# Substitutions in a minibinder against a MAPEG family protein

The target, a MAPEG family protein from Gemmatimonadota: MEGVAMSSYSLALVAAWFVLGQARIVLTSKLVEHRIDRPDPSQALAFTRAAVAARRDAANYDAQGRRLLPWYVAVARTYWALVTGVCGWAIYHV

The starting minibinder, 63 residues long: PKEERKKLISKLKIYASFNIYYLKFIKEIREDDDDVAEIIGEIYQQILLYAYFIKILEYIDAQ

Backbone model:
């Protein structure tokens, strides 16, 4: 009983995770083209708070990048919310 | 639930494989492009998260 409901819910969540992940990657690839300056490659791979903040700062993008940036921020926030929820759910049921 | 966990693991492996192939493809085409570092980082992060959840599910399956 619970197995069937859990499977359907879990499969839908994982599919949503995949779709959001791919959308995040596509938006990143478009935003990179509109960056006003290029950060050091070592900083580009960093996921420090400063590096994440720089990626979300409108001042670092041209006009087209600034139009895309709200979409990236929304997708990225939704992505991490979903990851956090899935992690919490998995830990609770271990 | 064991049958359903196997289905979930299978799906996660498919999604992880897709991103591994995608990462390989991008590295091959744009190997020296500094613009690509952020893209590589995000794909790699996603692969690691999928692998982590596969490991958790396999641990549960072994209990």
């Amino acid at each position: 009983m619970e197995g069937v409901a859990m499977s359907s819910y879990s499969l839908a969540l994982v599919a949503a995770w995949f779709v959001l992940g791919q959308a995040r990657i596509v938006l990143t690839s478009k935003l990179v083209e509109h960056r006003i300056d290029r950060p050091d490659p070592s900083q580009a791979l960093a996921f420090t708070r400063a590096a994440v903040a720089a990626r979300r700062d409108a001042a670092n993008y041209d006009a087209q990048g600034r139009r895309l940036l709200p979409w990236y921020v929304a997708v990225a926030r939704t992505y991490w919310a979903l990851v956090t929820g899935v992690c919490g759910w998995a830990i609770y049921h271990v | 639930p064991k049958e359903e966990r196997k289905k979930l693991i299978s799906k996660l492996k498919i999604y992880a494989s897709f991103n591994i192939y995608y990462l390989k493809f991008i590295k091959e085409i744009r190997e020296d492009d500094d613009d690509v570092a952020e893209i590589i980082g995000e794909i790699y992060q996603q692969i690691l998260l999928y692998a982590y959840f596969i490991k958790i599910l396999e641990y549960i399956d072994a209990q």

The site was mostly helical. Binder helix 1 lay along the target's S7 to I25, while helix 2 ran from a polar patch around the target's R24, R35 and R55 to a hydrophobic face around W17, V83 and V86. All structures and binding effects here came from computational prediction, not from experiments. Each mutant was compared with the working design, the best one so far.

## The central contacts and their flanks

The first mutant combined Y15R and Q46L. Y15 had rested on the target's V14, A15 and F18, and Q46 had hydrogen-bonded to its Q22 and Y79. The prediction: a much worse binder. No reliable complex emerged, perhaps because a charge had landed on a greasy surface while leucine left polar partners unsatisfied.

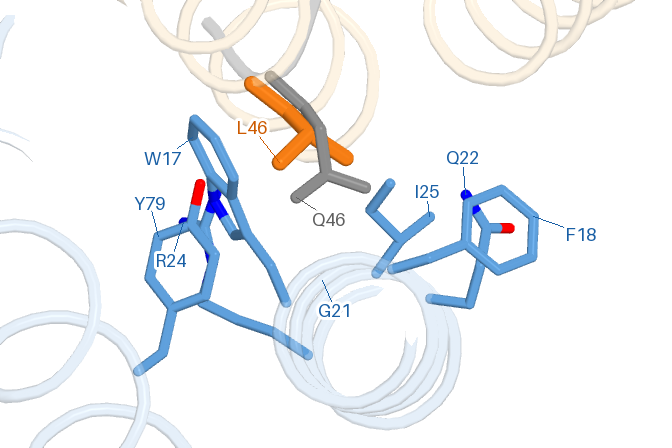
Q46L near the target's Q22, R24 and Y79, with the old side chain gray, the new one orange and target residues blue. Each close-up shows one of several predicted models, with close polar atoms joined by dashes; a bond that most other predictions lack is treated as absent in the text.

L8D and I43M replaced a leucine touching the target's S10, L11 and V14 and an isoleucine touching its I25. Together they were expected to impair binding severely. The binder's placement became uncertain, and the cost of burying aspartate against hydrophobic side chains was one plausible cause.

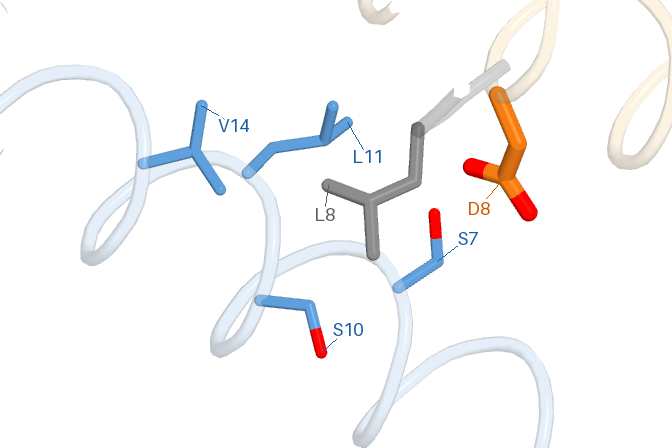
L8D overlaid on the earlier design's pose, beside the target's S10, L11 and V14.

Next came E42A and I56A. E42 had contacted the target's R24 and hydrogen-bonded to T28 and Y72, while I56 had only grazed V94. Honestly, this mutant looked like a step backward in the prediction. A42 kept just a backbone hydrogen bond to R24, A56 had no steady partner, and the binder's E38 lost its salt bridge to R55. The polar network had apparently weakened.

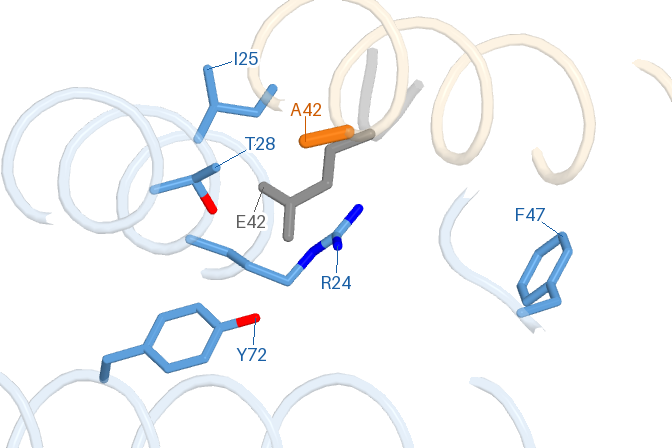
E42A with the target's R24, T28 and Y72.

G41V, I43W and I60W enlarged residues that had, respectively, brushed the target's L45 and F47, leaned on I25, and touched V94. This variant was predicted to be a far worse binder than the working design. It found no dependable pose, possibly because the added bulk did not fit.

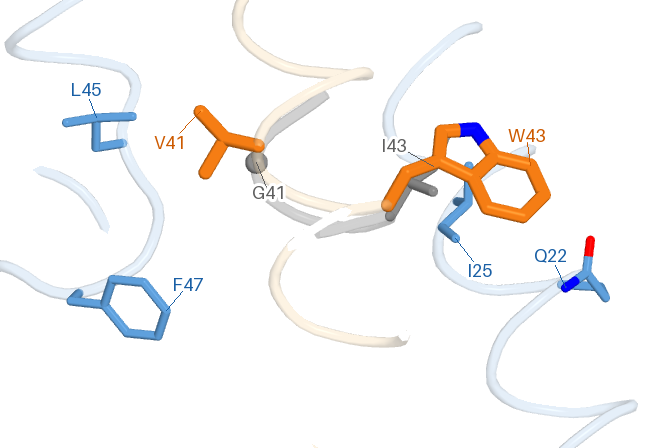
G41V and I43W near the target's I25, L45 and F47.

## The arginine patch and the outer contacts

E4F changed a residue lying on the target's S7. It came with E42D, beside the target's R24, T28 and Y72, and Q46D, which removed the amide bonded to Q22 and Y79. Upon these substitutions, the complex was predicted to form more readily, and the mutant became the working design. F4 reached the target's S10 and W89 as well as S7. D42 made salt bridges with R24 and R55, and D46 paired with R24 while keeping the bond to Y79. Short carboxylates seemed to suit these arginines, though the new ring may have shared the credit.

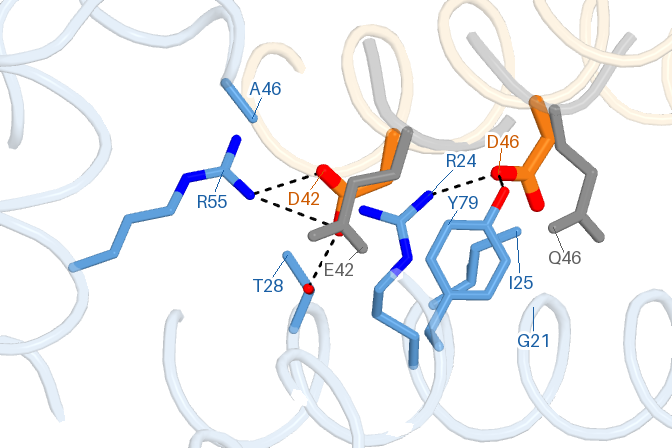
E42D and Q46D among the target's R24, T28, R55 and Y79.

E38D shortened an acid already paired with the target's R35 and R55, and Y52F altered a residue with no steady partner. The computed result: a better binder, and both were carried forward. D38 kept both salt bridges, while F52 settled against the target's C87 and I91. Dropping the hydroxyl may have let the ring join that nonpolar surface.

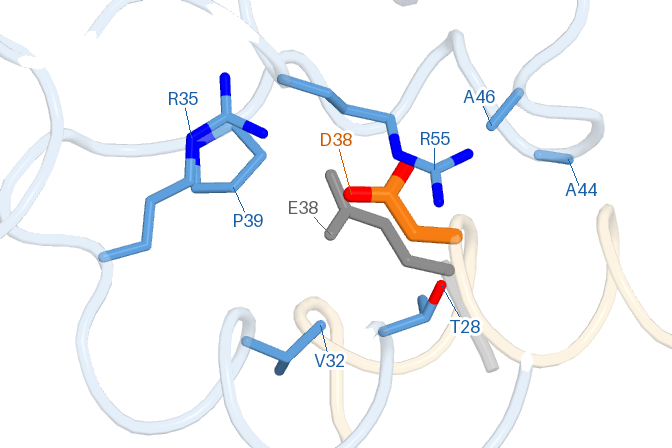
E38D with the target's R35 and R55.

L8F, D38S and I60F changed the leucine on the target's S10, L11 and V14, the acid bridging R35 and R55, and the isoleucine on V94. The trio was predicted to impair binding badly. F8 shifted to the target's V14, V86 and W89, F60 stayed on V94, and S38 made only glancing contacts. Lost charge pairing was a likely cost, though the larger rings could also have hurt.

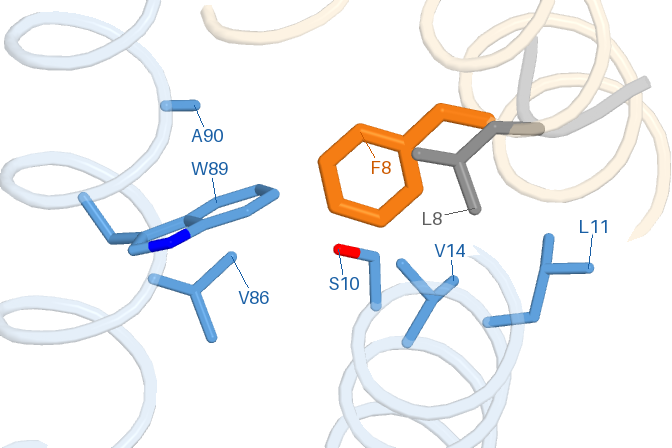
L8F with the target's L11, V14, V86 and W89.

F4L, D42E and I56E replaced the ring on the target's S7, S10 and L11, the aspartate bridging R24 and R55, and an isoleucine now resting on A90 and I91. As modelled, the mutant looked like a setback. L4 lost L11, E42 kept the R55 salt bridge but not the one to R24, and E56 had no lasting contact. Each loss could have contributed.

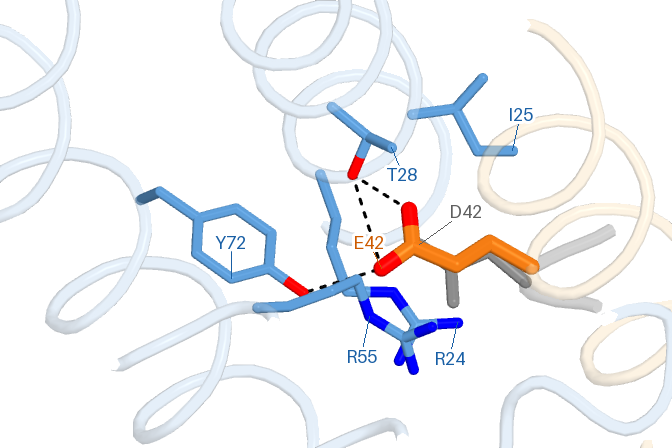
D42E beside the target's R24, T28, R55 and Y72.

## The hydrophobic face and the loop

D46P and F53E removed the acid bonded to the target's R24 and Y79 and the ring lying across W17, V86, C87 and A90. The variant was expected to bind far worse than the working design. No credible arrangement was found. Proline tends to disrupt helices and glutamate is costly to bury, so either might have been enough.

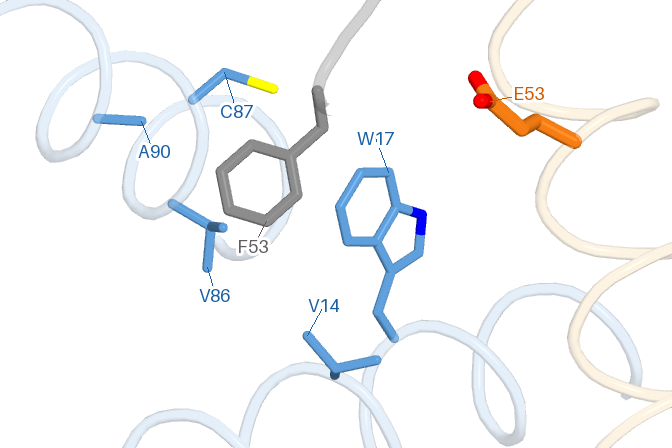
F53E superimposed on the earlier design's pose, near the target's W17, V86 and A90.

Y21D changed a residue without steady target contact, and D35Y one that lay against the target's V32. With this pair, the modelled complex formed more readily, giving a new working design. D21 still had no partner. Y35 spread over the target's V32, R35 and P39 and hydrogen-bonded to the loop at D37 and R38. That broader contact may have offset the binder's D46 losing its salt bridge to R24.

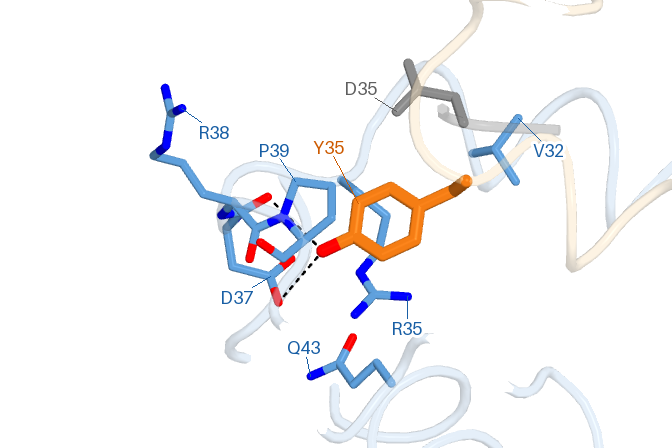
D35Y near the target's V32, R35, D37, R38 and P39.

F18W and L49V followed. The binder's F18 had touched the target's F18 and Q22, and L49 had sat among W17, Y79, W80 and V83. The forecast: a much weaker binder. W18 lost Q22, V49 lost Y79, and the binder's L8 and L12 shed contacts too. Valine may have underfilled its pocket, or tryptophan may have displaced helix 1.

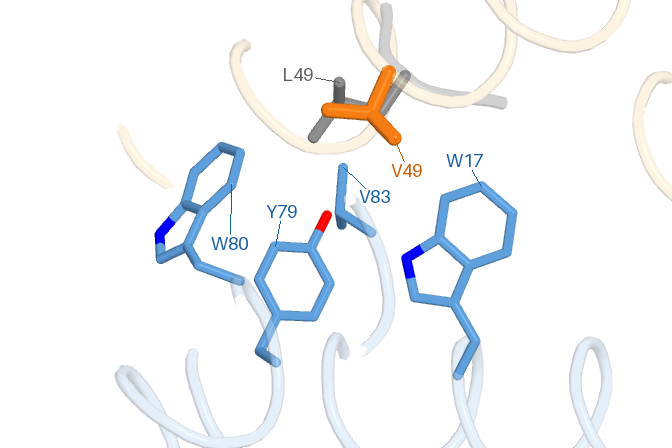
L49V among the target's W17, Y79, W80 and V83.

## Along the two binder helices

K7L changed a lysine with no steady partner. With it, Y15A removed the ring on the target's V14 and F18, and F53V the ring on W17, V86, C87 and A90. These were predicted to improve binding, and all were kept. L7 met the target's M6 and S7, A15 barely reached the surface, and V53 retained W17 and V86. The binder's F4 moved toward M6, Y9 and W89. Smaller side chains may have let the helices reseat, and neither ring appeared essential.

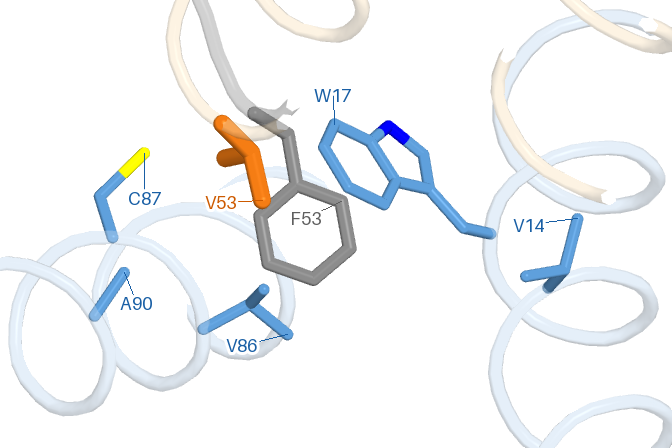
F53V near the target's W17, V86, C87 and A90.

L7M, I39R and Y50F altered residues touching, in turn, the target's M6 and S7, its S29 and V32, and its W17. This mutant looked like a large step backward in the model. M7 lost M6, R39 only skimmed T28 and S29, and F50 stayed on W17. Trading compact packing for another positive charge near the target's arginines was a plausible culprit.

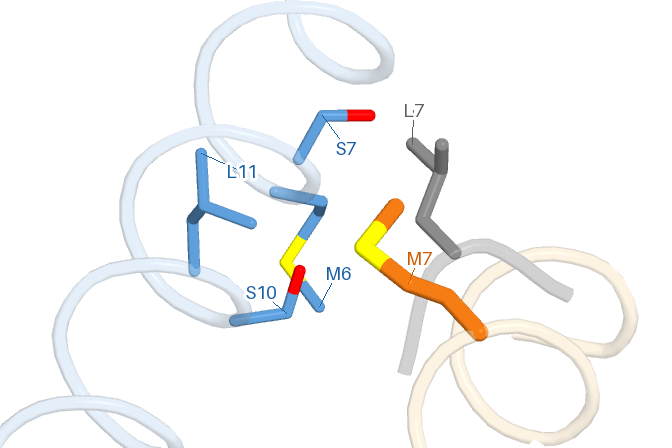
L7M beside the target's M6 and S7.

E3Y, R5M and N19G replaced residues in only marginal contact with the target: E3 with G3, R5 with W89, and N19 with Q22 and I25. The variant was computed to be a far poorer binder than the working design, with no trustworthy pose. The old contacts did not explain this, although glycine might have destabilized helix 1.

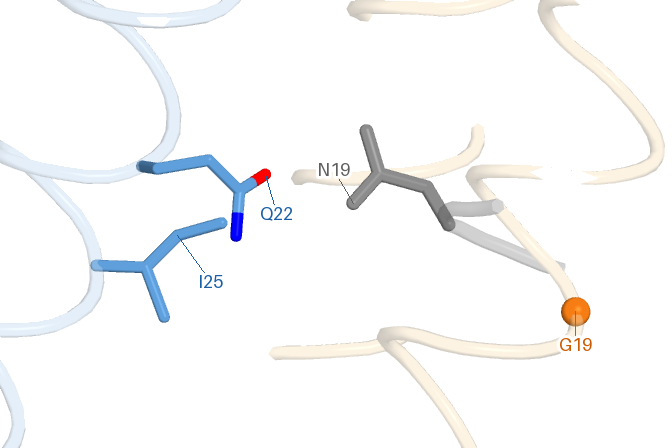
N19G placed on the earlier design's pose, near the target's Q22 and I25.

E3S changed the glutamate grazing the target's G3, and Y35F the tyrosine, which by then contacted only V32. Upon these substitutions, the predicted complex formed about as readily, and the working design was retained. S3 brushed the target's M6, and F35 lay on V32 and R38, suggesting that the hydroxyl at 35 mattered little.

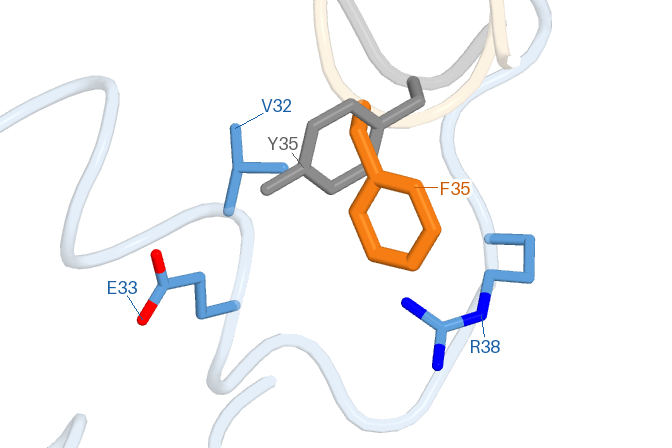
Y35F with the target's V32, E33 and R38.

D42A and Q45N changed neighbors that both bonded to the target's R24. D42 had also engaged T28 and R55, and Q45 had lain against F47 and W80. The prediction: a far worse binder. No convincing complex remained, plausibly because removing one side chain's charge and shortening the other undermined the network around R24.

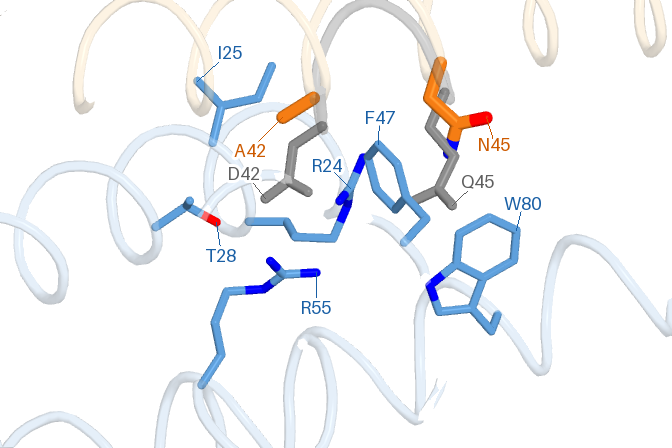
D42A and Q45N near the target's R24, T28, F47, R55 and W80.

## The whole interface

The best design carried E4F, K7L, Y15A, Y21D, D35Y, E38D, E42D, Q46D, Y52F and F53V. It was predicted to bind far better than the start, with a confidently modelled interface.

Its sequence: PKEFRKLLISKLKIAASFNIDYLKFIKEIREDDDYVADIIGDIYQDILLYAFVIKILEYIDAQ

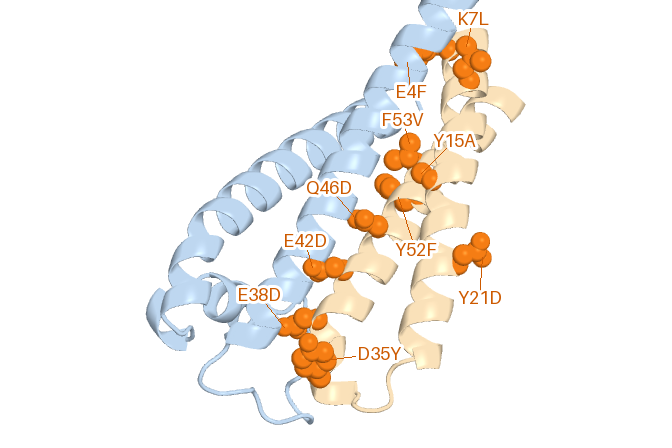
The final complex, with the target pale blue, the binder pale orange and side chains that differ from the start as orange spheres.

Every mutant combined substitutions, so preferences at single positions remained inferences. The predictions favored aspartates at binder positions 38, 42 and 46, facing the target's R24 and R55, with Q45 also bonding to R24. Around that polar center they favored hydrophobic packing: L49 among the target's W17, Y79, W80 and V83, F52 on C87 and I91, a modest valine at 53, and I56 on A90. Isoleucines at 39 and 43 covered the target's V32 and I25, and either tyrosine or phenylalanine served at 35. On helix 1, F4, L7 and L8 covered the target's N-terminal helix and W89, while alanine sufficed at 15.

The predictions disfavored mutants that removed the central acids, put charges at binder positions 8, 15, 39, 53 or 56, enlarged 8, 18, 41, 43 or 60, shortened 45 or 49, or introduced proline or glycine within a helix.